How can a small protein hold on to a surface crowded with positive charge? The site considered here, on the XorII very short patch repair endonuclease, is mostly helical and rich in arginine, with a tryptophan and a methionine among the charges. Arginine has both a charged tip and a hydrocarbon stem, so a binder can meet it with salt bridges, hydrogen bonds or packing. None of these binders has been made or assayed: structures and outcomes alike are computed.

Target sequence: MVDSLSPDERSERMARVRSTGNRSTEGRVEAALVSSGISGWEKHPRDIPGKPDFFFDRYRLALFIDGCFWHGCPKCQRRMPKARAEFWQAKIEGNRQRDRRVRRKLWSRGYHVMRVWEHDLNRDTWLRRLQAMMRRIAISREDDS

Starting binder, 72 residues: MSGYKEGLFSDEQWDQIFDLLESIEADNIGGELTDEQWESYLKIAKQLNPEQRKMFIRILEEKVQDLKDQNQ

The predicted pose of the binder on its target:
């Protein structure tokens, strides 16, 4: 059976597959948070702009886990399809502009934002980054009071 | 109160700020800004009033520190 999907339909199907994988990687983050004794977070909060993957209310901190393909990871970029490069670059640019708008909104409302590349989940550095950010936020609050 | 007044920066100013932040993320090796990135930072800062400059510096410092934490 010859593949009858258009290039756009195939791309959309592939995007859905990567979304599902992102949900799986969110499970790994959740497990790391629990095993490290980090609490006070909510998965997929409904009231936070941009629908972050995790939200830490005490720190007003939104955590996004970015898929390397859709968000244009520099380390993973050389694996980009050469065919239809302009099409893929336009999709990635659209995501970049959305991420900018989300960040502006979060910052204007007093939120902090942290992004973690999917490929970095295999190392402990993202967790150390998170805890360092939480510490800096806590110190900043004391200076503002 | 933590938080930034909505509309503190124009859309054009936000674009300049994000262009710089994204450049730093893409071309930051060893946690230091390139000469080109530094020049961009100064050009943006010169356009800003004191309230804007305070916010801009805070955004930039958080970005640089996060990248340093990421590279360790």
């Amino acid at each position: 059976m010859v593949d009858s999907l258009s290039p756009d339909e195939r791309s959309e199907r592939m995007a859905r597959v990567r979304s599902t994988g992102n949900r799986s990687t969110e499970g790994r983050v959740e497990a790391a948070l629990v095993s490290s004794g980090i609490s006070g977070w909510e998965k997929h909060p409904r009231d936070i702009p941009g629908k972050p993957d995790f939200f830490f209310d005490r720190y007003r901190l939104a955590l996004f886990i970015d898929g390397c393909f859709w968000h244009g990871c520099p380390k993973c970029q050389r694996r980009m399809p050469k065919a239809r490069a302009e099409f893929w670059q336009a999709k990635i640019e659209g995501n970049r502009q959305r991420d900018r708008r989300v960040r502006r909104k979060l910052w204007s409302r007093g939120y902090h934002v942290m992004r973690v590349w999917e490929h970095d989940l295999n190392r402990d550095t993202w967790l150390r980054r998170l805890q360092a950010m939480m510490r800096r936020i806590a110190i900043s609050r004391e200076d503002d009071s | 109160m933590s938080g930034y007044k909505e509309g503190l920066f124009s859309d054009e100013q936000w674009d300049q700020i994000f262009d710089l932040l994204e450049s730093i993320e893409a071309d930051n090796i060893g946690g230091e800004l390139t000469d080109e990135q530094w020049e961009s930072y100064l050009k943006i800062a010169k356009q800003l009033n004191p309230e804007q400059r305070k916010m801009f510096i805070r955004i930039l410092e958080e970005k640089v520190q996060d990248l340093k934490d990421q590279n360790q």

The binder lays helix 1 along the target's Arg96 to Trp107, and helix 3 against Trp107, His112, Arg129 and Arg136. Each mutant is built from and compared with the template, the best design so far.

## Phe18Asn

Swap in Phe18Asn and the binder ends up weaker in the prediction. Phe18, in helix 1, packs against the target's Arg100, Arg103, Arg104 and Trp107. Asparagine still touches Arg100 and hydrogen-bonds to Arg103, but leaves Arg104 and Trp107. Elsewhere, binder Glu25 gains a salt bridge to Arg103 and binder Tyr4 loses Trp107. The new polar contacts apparently cannot repay the lost nonpolar packing.

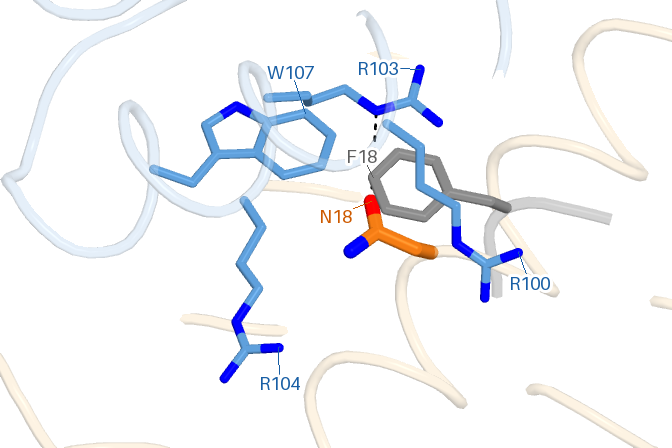
Phe18Asn beside Arg100, Arg103, Arg104 and Trp107, with the old side chain gray, the new one orange and target residues blue. Dashes in these pictures mark polar contacts in a single prediction; the text counts only contacts that most of the models share.

## Phe18Met

Predicted binding verdict for Phe18Met: improved. Methionine gives up the target's Arg104 but stays against Arg100, Arg103 and Trp107, and binder Glu62 now packs against target His112. The Glu25 gain and Tyr4 loss recur, so they alone do not distinguish this mutant from the last. A flexible, nonpolar chain may fit between the arginine stems and the tryptophan better than a rigid ring. Met18 enters the template.

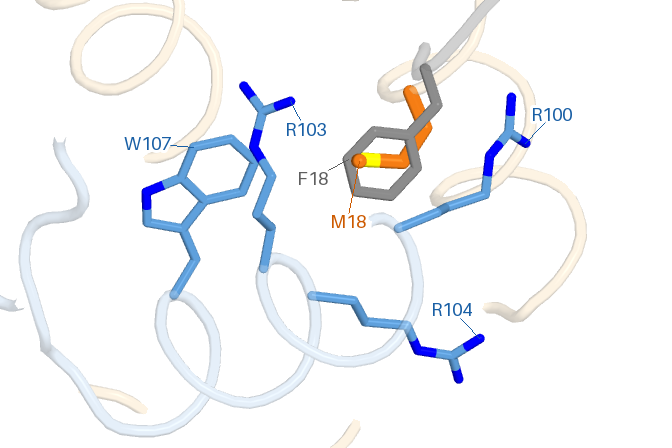
Phe18Met with the target's Arg100, Arg103, Arg104 and Trp107.

## Ile57Phe and Gln70Glu

Think of Ile57Phe with Gln70Glu as an upgrade to predicted binding. Both lie in helix 3, where position 57 has no lasting target contact before or after. Glu70 rests against the target's Arg129 as glutamine did, and brings its charge close to the like-charged Asp120. Extra negative charge may suit this basic surface overall, but the contacts offer no clear explanation, and neither change can be credited alone. Both are carried forward.

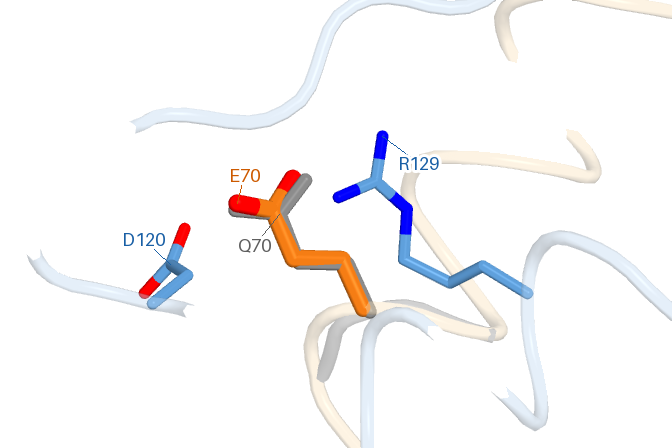
Gln70Glu with the target's Asp120 and Arg129.

## Met18Tyr

What Met18Tyr does, basically, is sharply reduce predicted binding. Where methionine packs against the target's Arg100, Arg103 and Trp107, the tyrosine mutant yields no reliable bound arrangement. Since phenylalanine fits here, the added hydroxyl is the likely difficulty, perhaps for lack of room or of a hydrogen-bond partner.

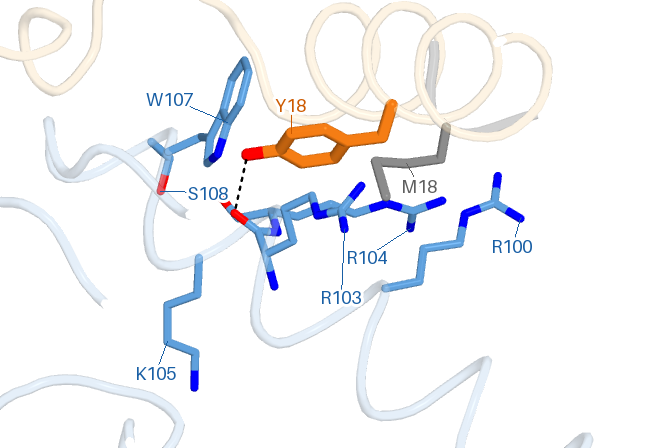
Met18Tyr among the target's Arg100, Arg103, Arg104, Lys105, Trp107 and Ser108.

## Asp15Lys and Met18Ile

Asp15Lys with Met18Ile likely makes the binder far looser than the template. In helix 1, Asp15 forms a salt bridge with the target's Arg100, which the like-charged lysine only grazes. Branched Ile18 packs against Arg100 and Arg104 but misses Arg103 and Trp107, while binder Trp14 picks up target Ser108. The charge reversal, the altered packing or both could be responsible.

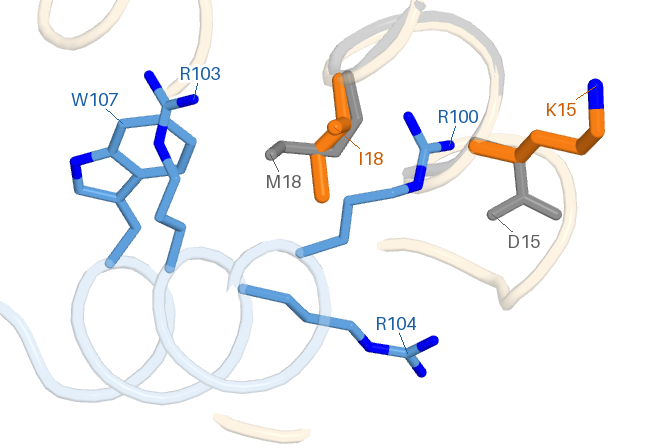
Met18Ile and Asp15Lys with the target's Arg100, Arg103, Arg104 and Trp107.

## Glu22Arg and Asp66Ser

Introduced together, Glu22Arg and Asp66Ser give a predicted affinity that is severely compromised. In the template, Glu22 in helix 1 bridges to the target's Arg96 and Arg100, while Asp66 in helix 3 bridges to Arg129 and packs against Met133. The mutant cannot be placed on the target with confidence. Removing an acid from each helix and pointing a positive charge at arginines is a plausible cause, though the two effects are not separated.

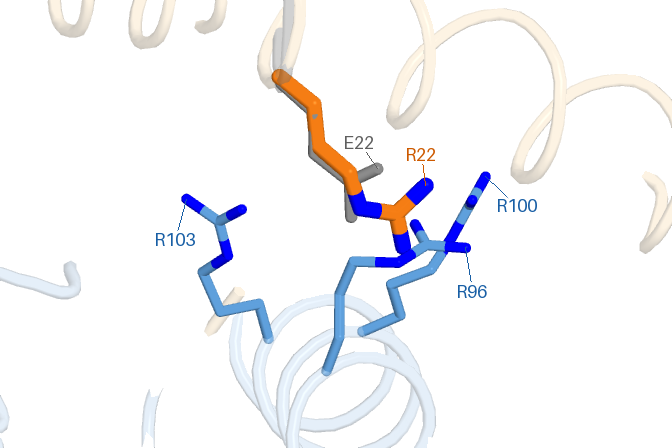
Glu22Arg near the target's Arg96, Arg100 and Arg103, with the mutant laid onto the template's pose.

## Gln65Arg

Swap in Gln65Arg and the modelled binder ends up weaker. Old and new side chains both lie against the target's Arg136 from helix 3. With that packing retained, repulsion between the two arginines is the natural inference.

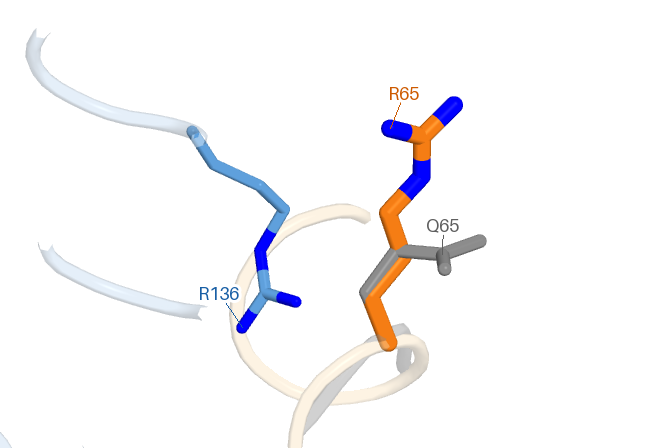
Gln65Arg beside the target's Arg136.

## Asp66Glu and Asp69Trp

Predicted binding verdict for Asp66Glu with Asp69Trp: much worsened. Glu66 keeps the salt bridge to the target's Arg129 but loses Met133. One turn along helix 3, Trp69 spreads over Arg128, Arg129 and Ala132, giving up the aspartate's salt bridge to Arg136. The broader packing seems not to cover these losses, although the blame cannot be assigned to one change.

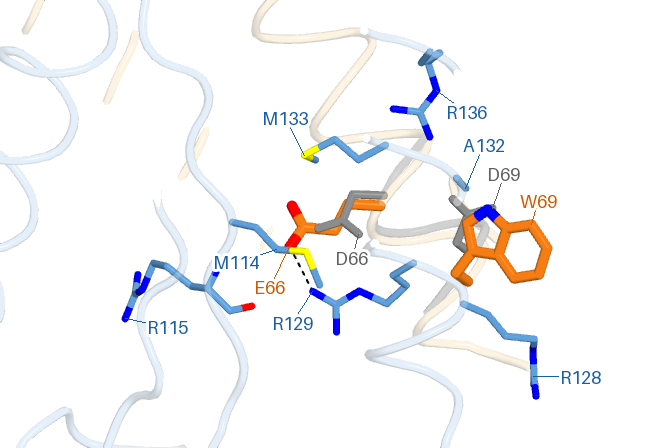
Asp66Glu and Asp69Trp with the target's Met114, Arg115, Arg128, Arg129, Ala132, Met133 and Arg136.

## Asp15Tyr

Think of Asp15Tyr as a downgrade to computed binding. The salt bridge to the target's Arg100 disappears, leaving a hydrogen bond that involves the backbone. This suggests that the negative charge at position 15 is useful and that an aromatic ring does not replace it.

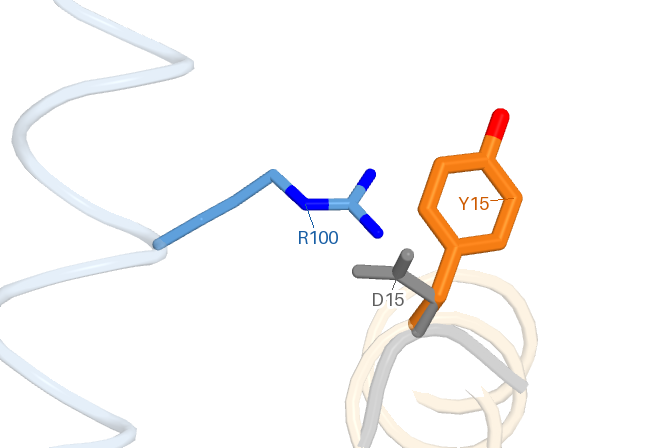
Asp15Tyr beside the target's Arg100.

## Asp15Glu

What Asp15Glu does, basically, is leave predicted binding about where it was. Glutamate preserves the salt bridge to the target's Arg100 and adds a backbone hydrogen bond with it. Charge appears to matter more than length here, perhaps because arginine is flexible enough to meet either acid. The template keeps Asp15.

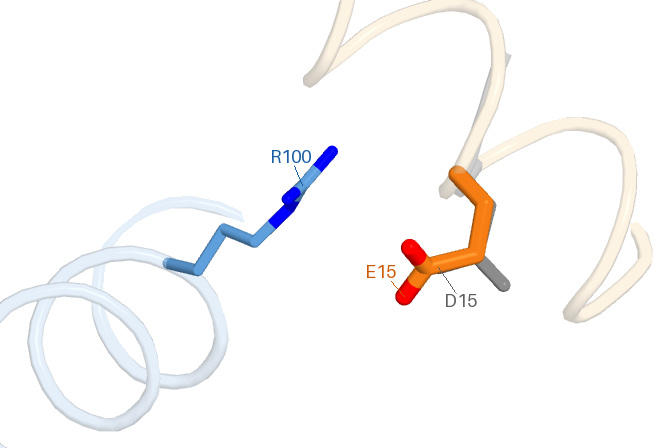
Asp15Glu beside the target's Arg100.

## Asp11Glu

Asp11Glu likely makes the binder neither tighter nor looser than the template. Either acid at this early position in helix 1 pairs with the target's Arg104. A new salt bridge between binder Arg58 and target Asp144 brings no evident benefit, and Asp11 stays.

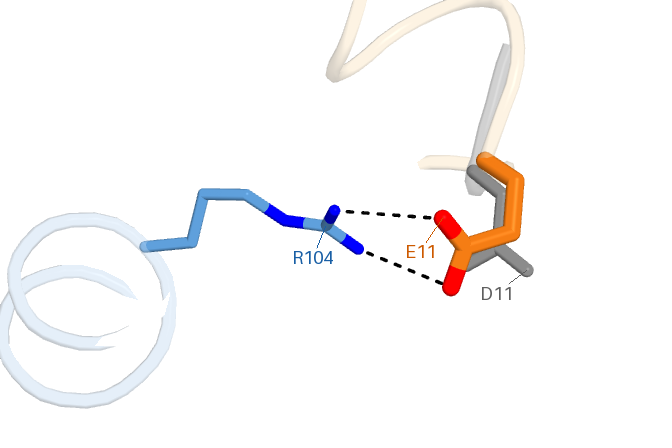
Asp11Glu beside the target's Arg104.

## Asp11Gln and Glu22Tyr

Introduced into the binder, Asp11Gln and Glu22Tyr give a computed affinity that is heavily compromised. The salt bridges these positions made to the target's Arg104, Arg96 and Arg100 are gone, and the binder sits differently, with Gln11 against target Lys82 and Tyr22 against Arg84, Phe87 and Trp88. The two acids, singly or together, probably help keep helix 1 in place.

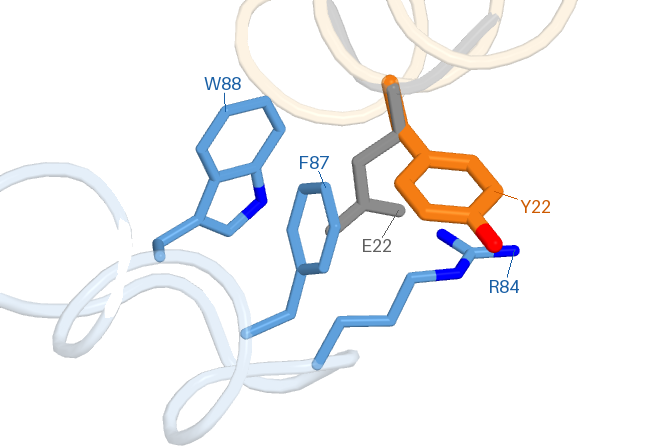
Glu22Tyr with the target's Arg84, Phe87 and Trp88, with the old binder laid onto the new pose.

## Gln72Val

Swap in Gln72Val and the binder is predicted to bind much like the template. The C-terminal glutamine only brushes the target's Thr125 and Arg128, and valine makes no persistent contact. There seems to be little to lose at this tip, and the change is not kept.

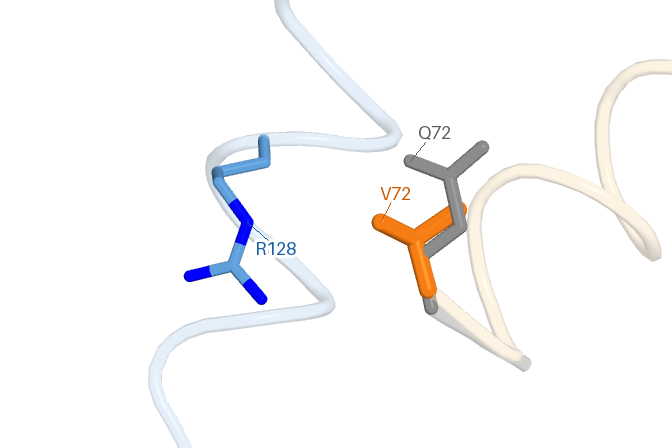
Gln72Val near the target's Arg128.

## Glu22Lys

Predicted binding verdict for Glu22Lys: greatly worsened. Glutamate packs against the target's Arg96 and pairs with both Arg96 and Arg100, whereas lysine holds no stable contact. This single change shows that reversing the charge here is enough for a large predicted loss, consistent with the paired mutants carrying Arg22 or Tyr22.

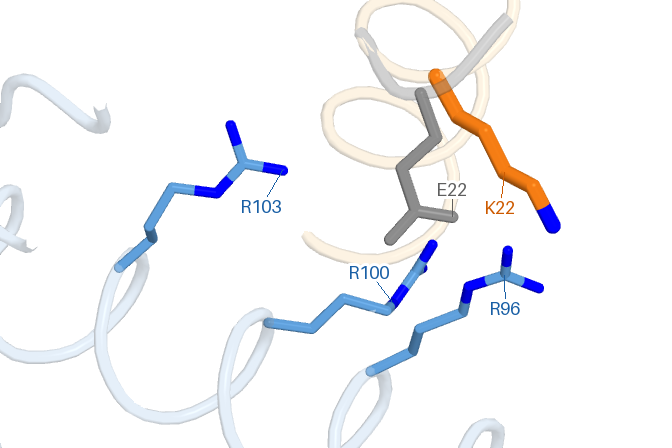
Glu22Lys near the target's Arg96, Arg100 and Arg103.

## Asp15Trp and Met18Glu

Think of Asp15Trp with Met18Glu as a major downgrade to predicted binding. Trp15 forfeits the salt bridge to the target's Arg100 and scarcely reaches Arg104. Glu18 touches Arg100 and bridges to Arg104, but abandons Arg103 and Trp107. Binder Glu22 also loses its bridge to Arg96, while binder Tyr4 gains target Gly110. The net charge is unchanged, which suggests that it matters where the acid and the nonpolar group each sit.

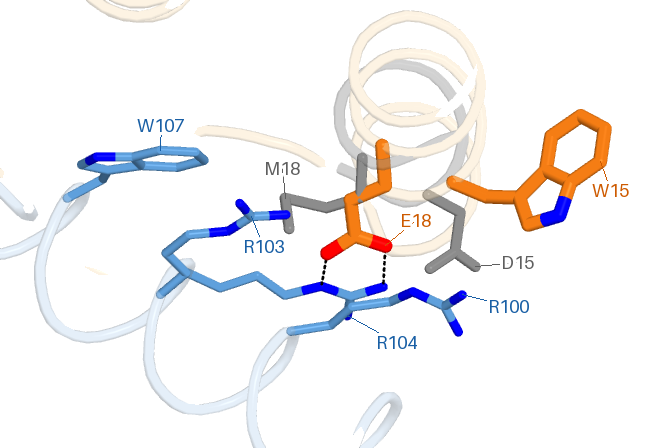
Met18Glu and Asp15Trp with the target's Arg100, Arg103, Arg104 and Trp107.

## Lys5Tyr and Glu39Ala

What Lys5Tyr and Glu39Ala do together is boost predicted binding. In the N-terminal loop, Lys5 hardly meets the target's Ser108, whereas Tyr5 packs against it and forms a backbone-to-backbone hydrogen bond with it. Position 39, in helix 2, has no regular target contact either way. A better-seated loop with one less positive charge is a plausible explanation, but neither change is tested alone. Both join the template.

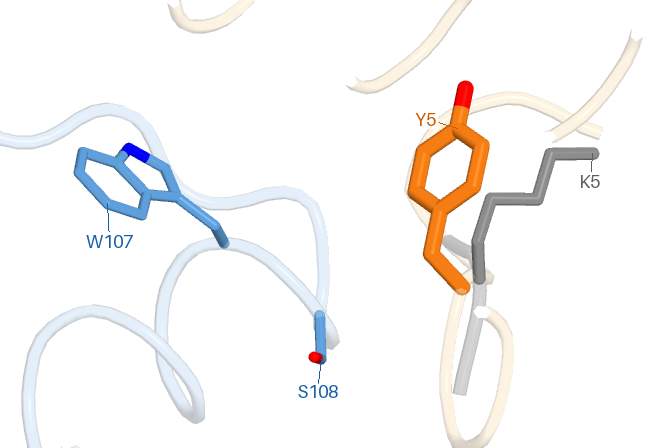
Lys5Tyr with the target's Trp107 and Ser108.

## Ser2Pro and Met55Phe

Ser2Pro with Met55Phe likely leaves the binder about as tight as the template. Position 2, in the N-terminal loop, does not settle against the target as either residue. In helix 3, Phe55 packs against the target's Trp107 as methionine does, so either nonpolar side chain seems adequate. Neither change is adopted.

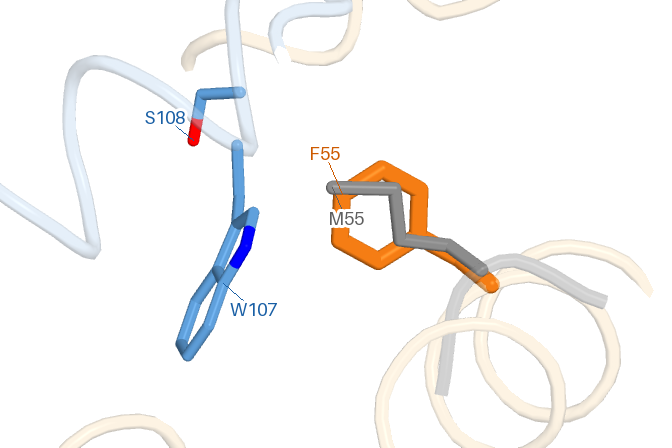
Met55Phe with the target's Trp107 and Ser108.

## Ser2Ala and Glu62Ile

Introduced as a pair, Ser2Ala and Glu62Ile give a modelled affinity that is badly compromised. Ala2 comes only into faint contact with the target's Arg60 and Arg109. In helix 3, Glu62 hydrogen-bonds to target His112 and packs against His112 and Met133, but isoleucine retains only Met133. Binder Arg58 gains a hydrogen bond to target Ser140. Losing His112 is the likelier cause, given how peripheral position 2 is, though the pair cannot establish that.

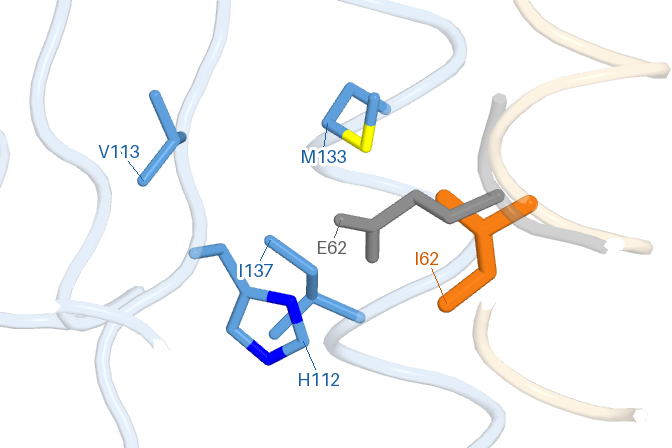
Glu62Ile with the target's His112, Val113, Met133 and Ile137.

## Asp11Glu and Met55Phe

Swap in Asp11Glu and Met55Phe and the binder ends up roughly level with the template in predicted binding. Glu11 maintains the salt bridge to the target's Arg104, and Phe55 the packing against Trp107. Both changes conserve the chemistry of their contacts, and the template stays as it is.

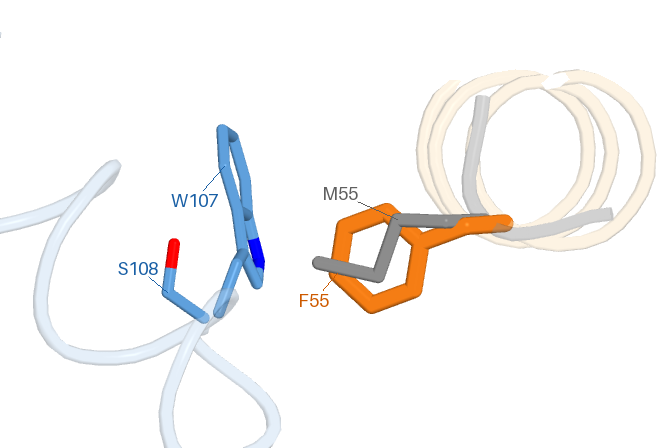
Met55Phe, from the mutant that also carries Asp11Glu, with the target's Trp107 and Ser108.

## The resulting design

The best design carries Lys5Tyr, Phe18Met, Glu39Ala, Ile57Phe and Gln70Glu. It is predicted to bind far better than the starting binder, with a confidently modelled interface.

Final sequence: MSGYYEGLFSDEQWDQIMDLLESIEADNIGGELTDEQWASYLKIAKQLNPEQRKMFFRILEEKVQDLKDENQ

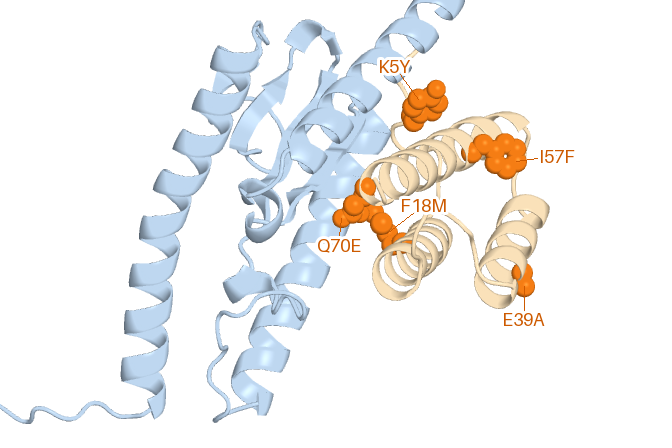
The whole final complex, with the target pale blue, the binder pale orange and side chains that differ from the start as orange spheres.

## What this target wants

The predictions favor a nonpolar center surrounded by acids. At the center, binder Trp14, Met18, Leu21, Met55 and Ile59 gather around the target's Trp107. Position 18 is selective: methionine does best, phenylalanine is workable, and asparagine and especially tyrosine do worse. Position 55 appears to accept methionine or phenylalanine.

Along helix 1, the predictions favor acids at binder positions 11, 15 and 22, facing the target's Arg104, Arg100 and Arg96, with Asp19 and Glu25 adding salt bridges. Either acid serves at 11 and 15, while Glu22 is best left alone. In helix 3 they favor keeping Glu62 against target His112, Asp66 against Arg129 and Met133, and Asp69 against Arg136, although this evidence comes from paired changes. The same caution applies to Tyr5 at target Ser108 and to Glu70 at Arg129.

The changes to avoid, on these predictions, are positive charges facing the arginines, as at binder positions 22 and 65, aromatic rings in place of salt-bridging acids, and polar groups at position 18.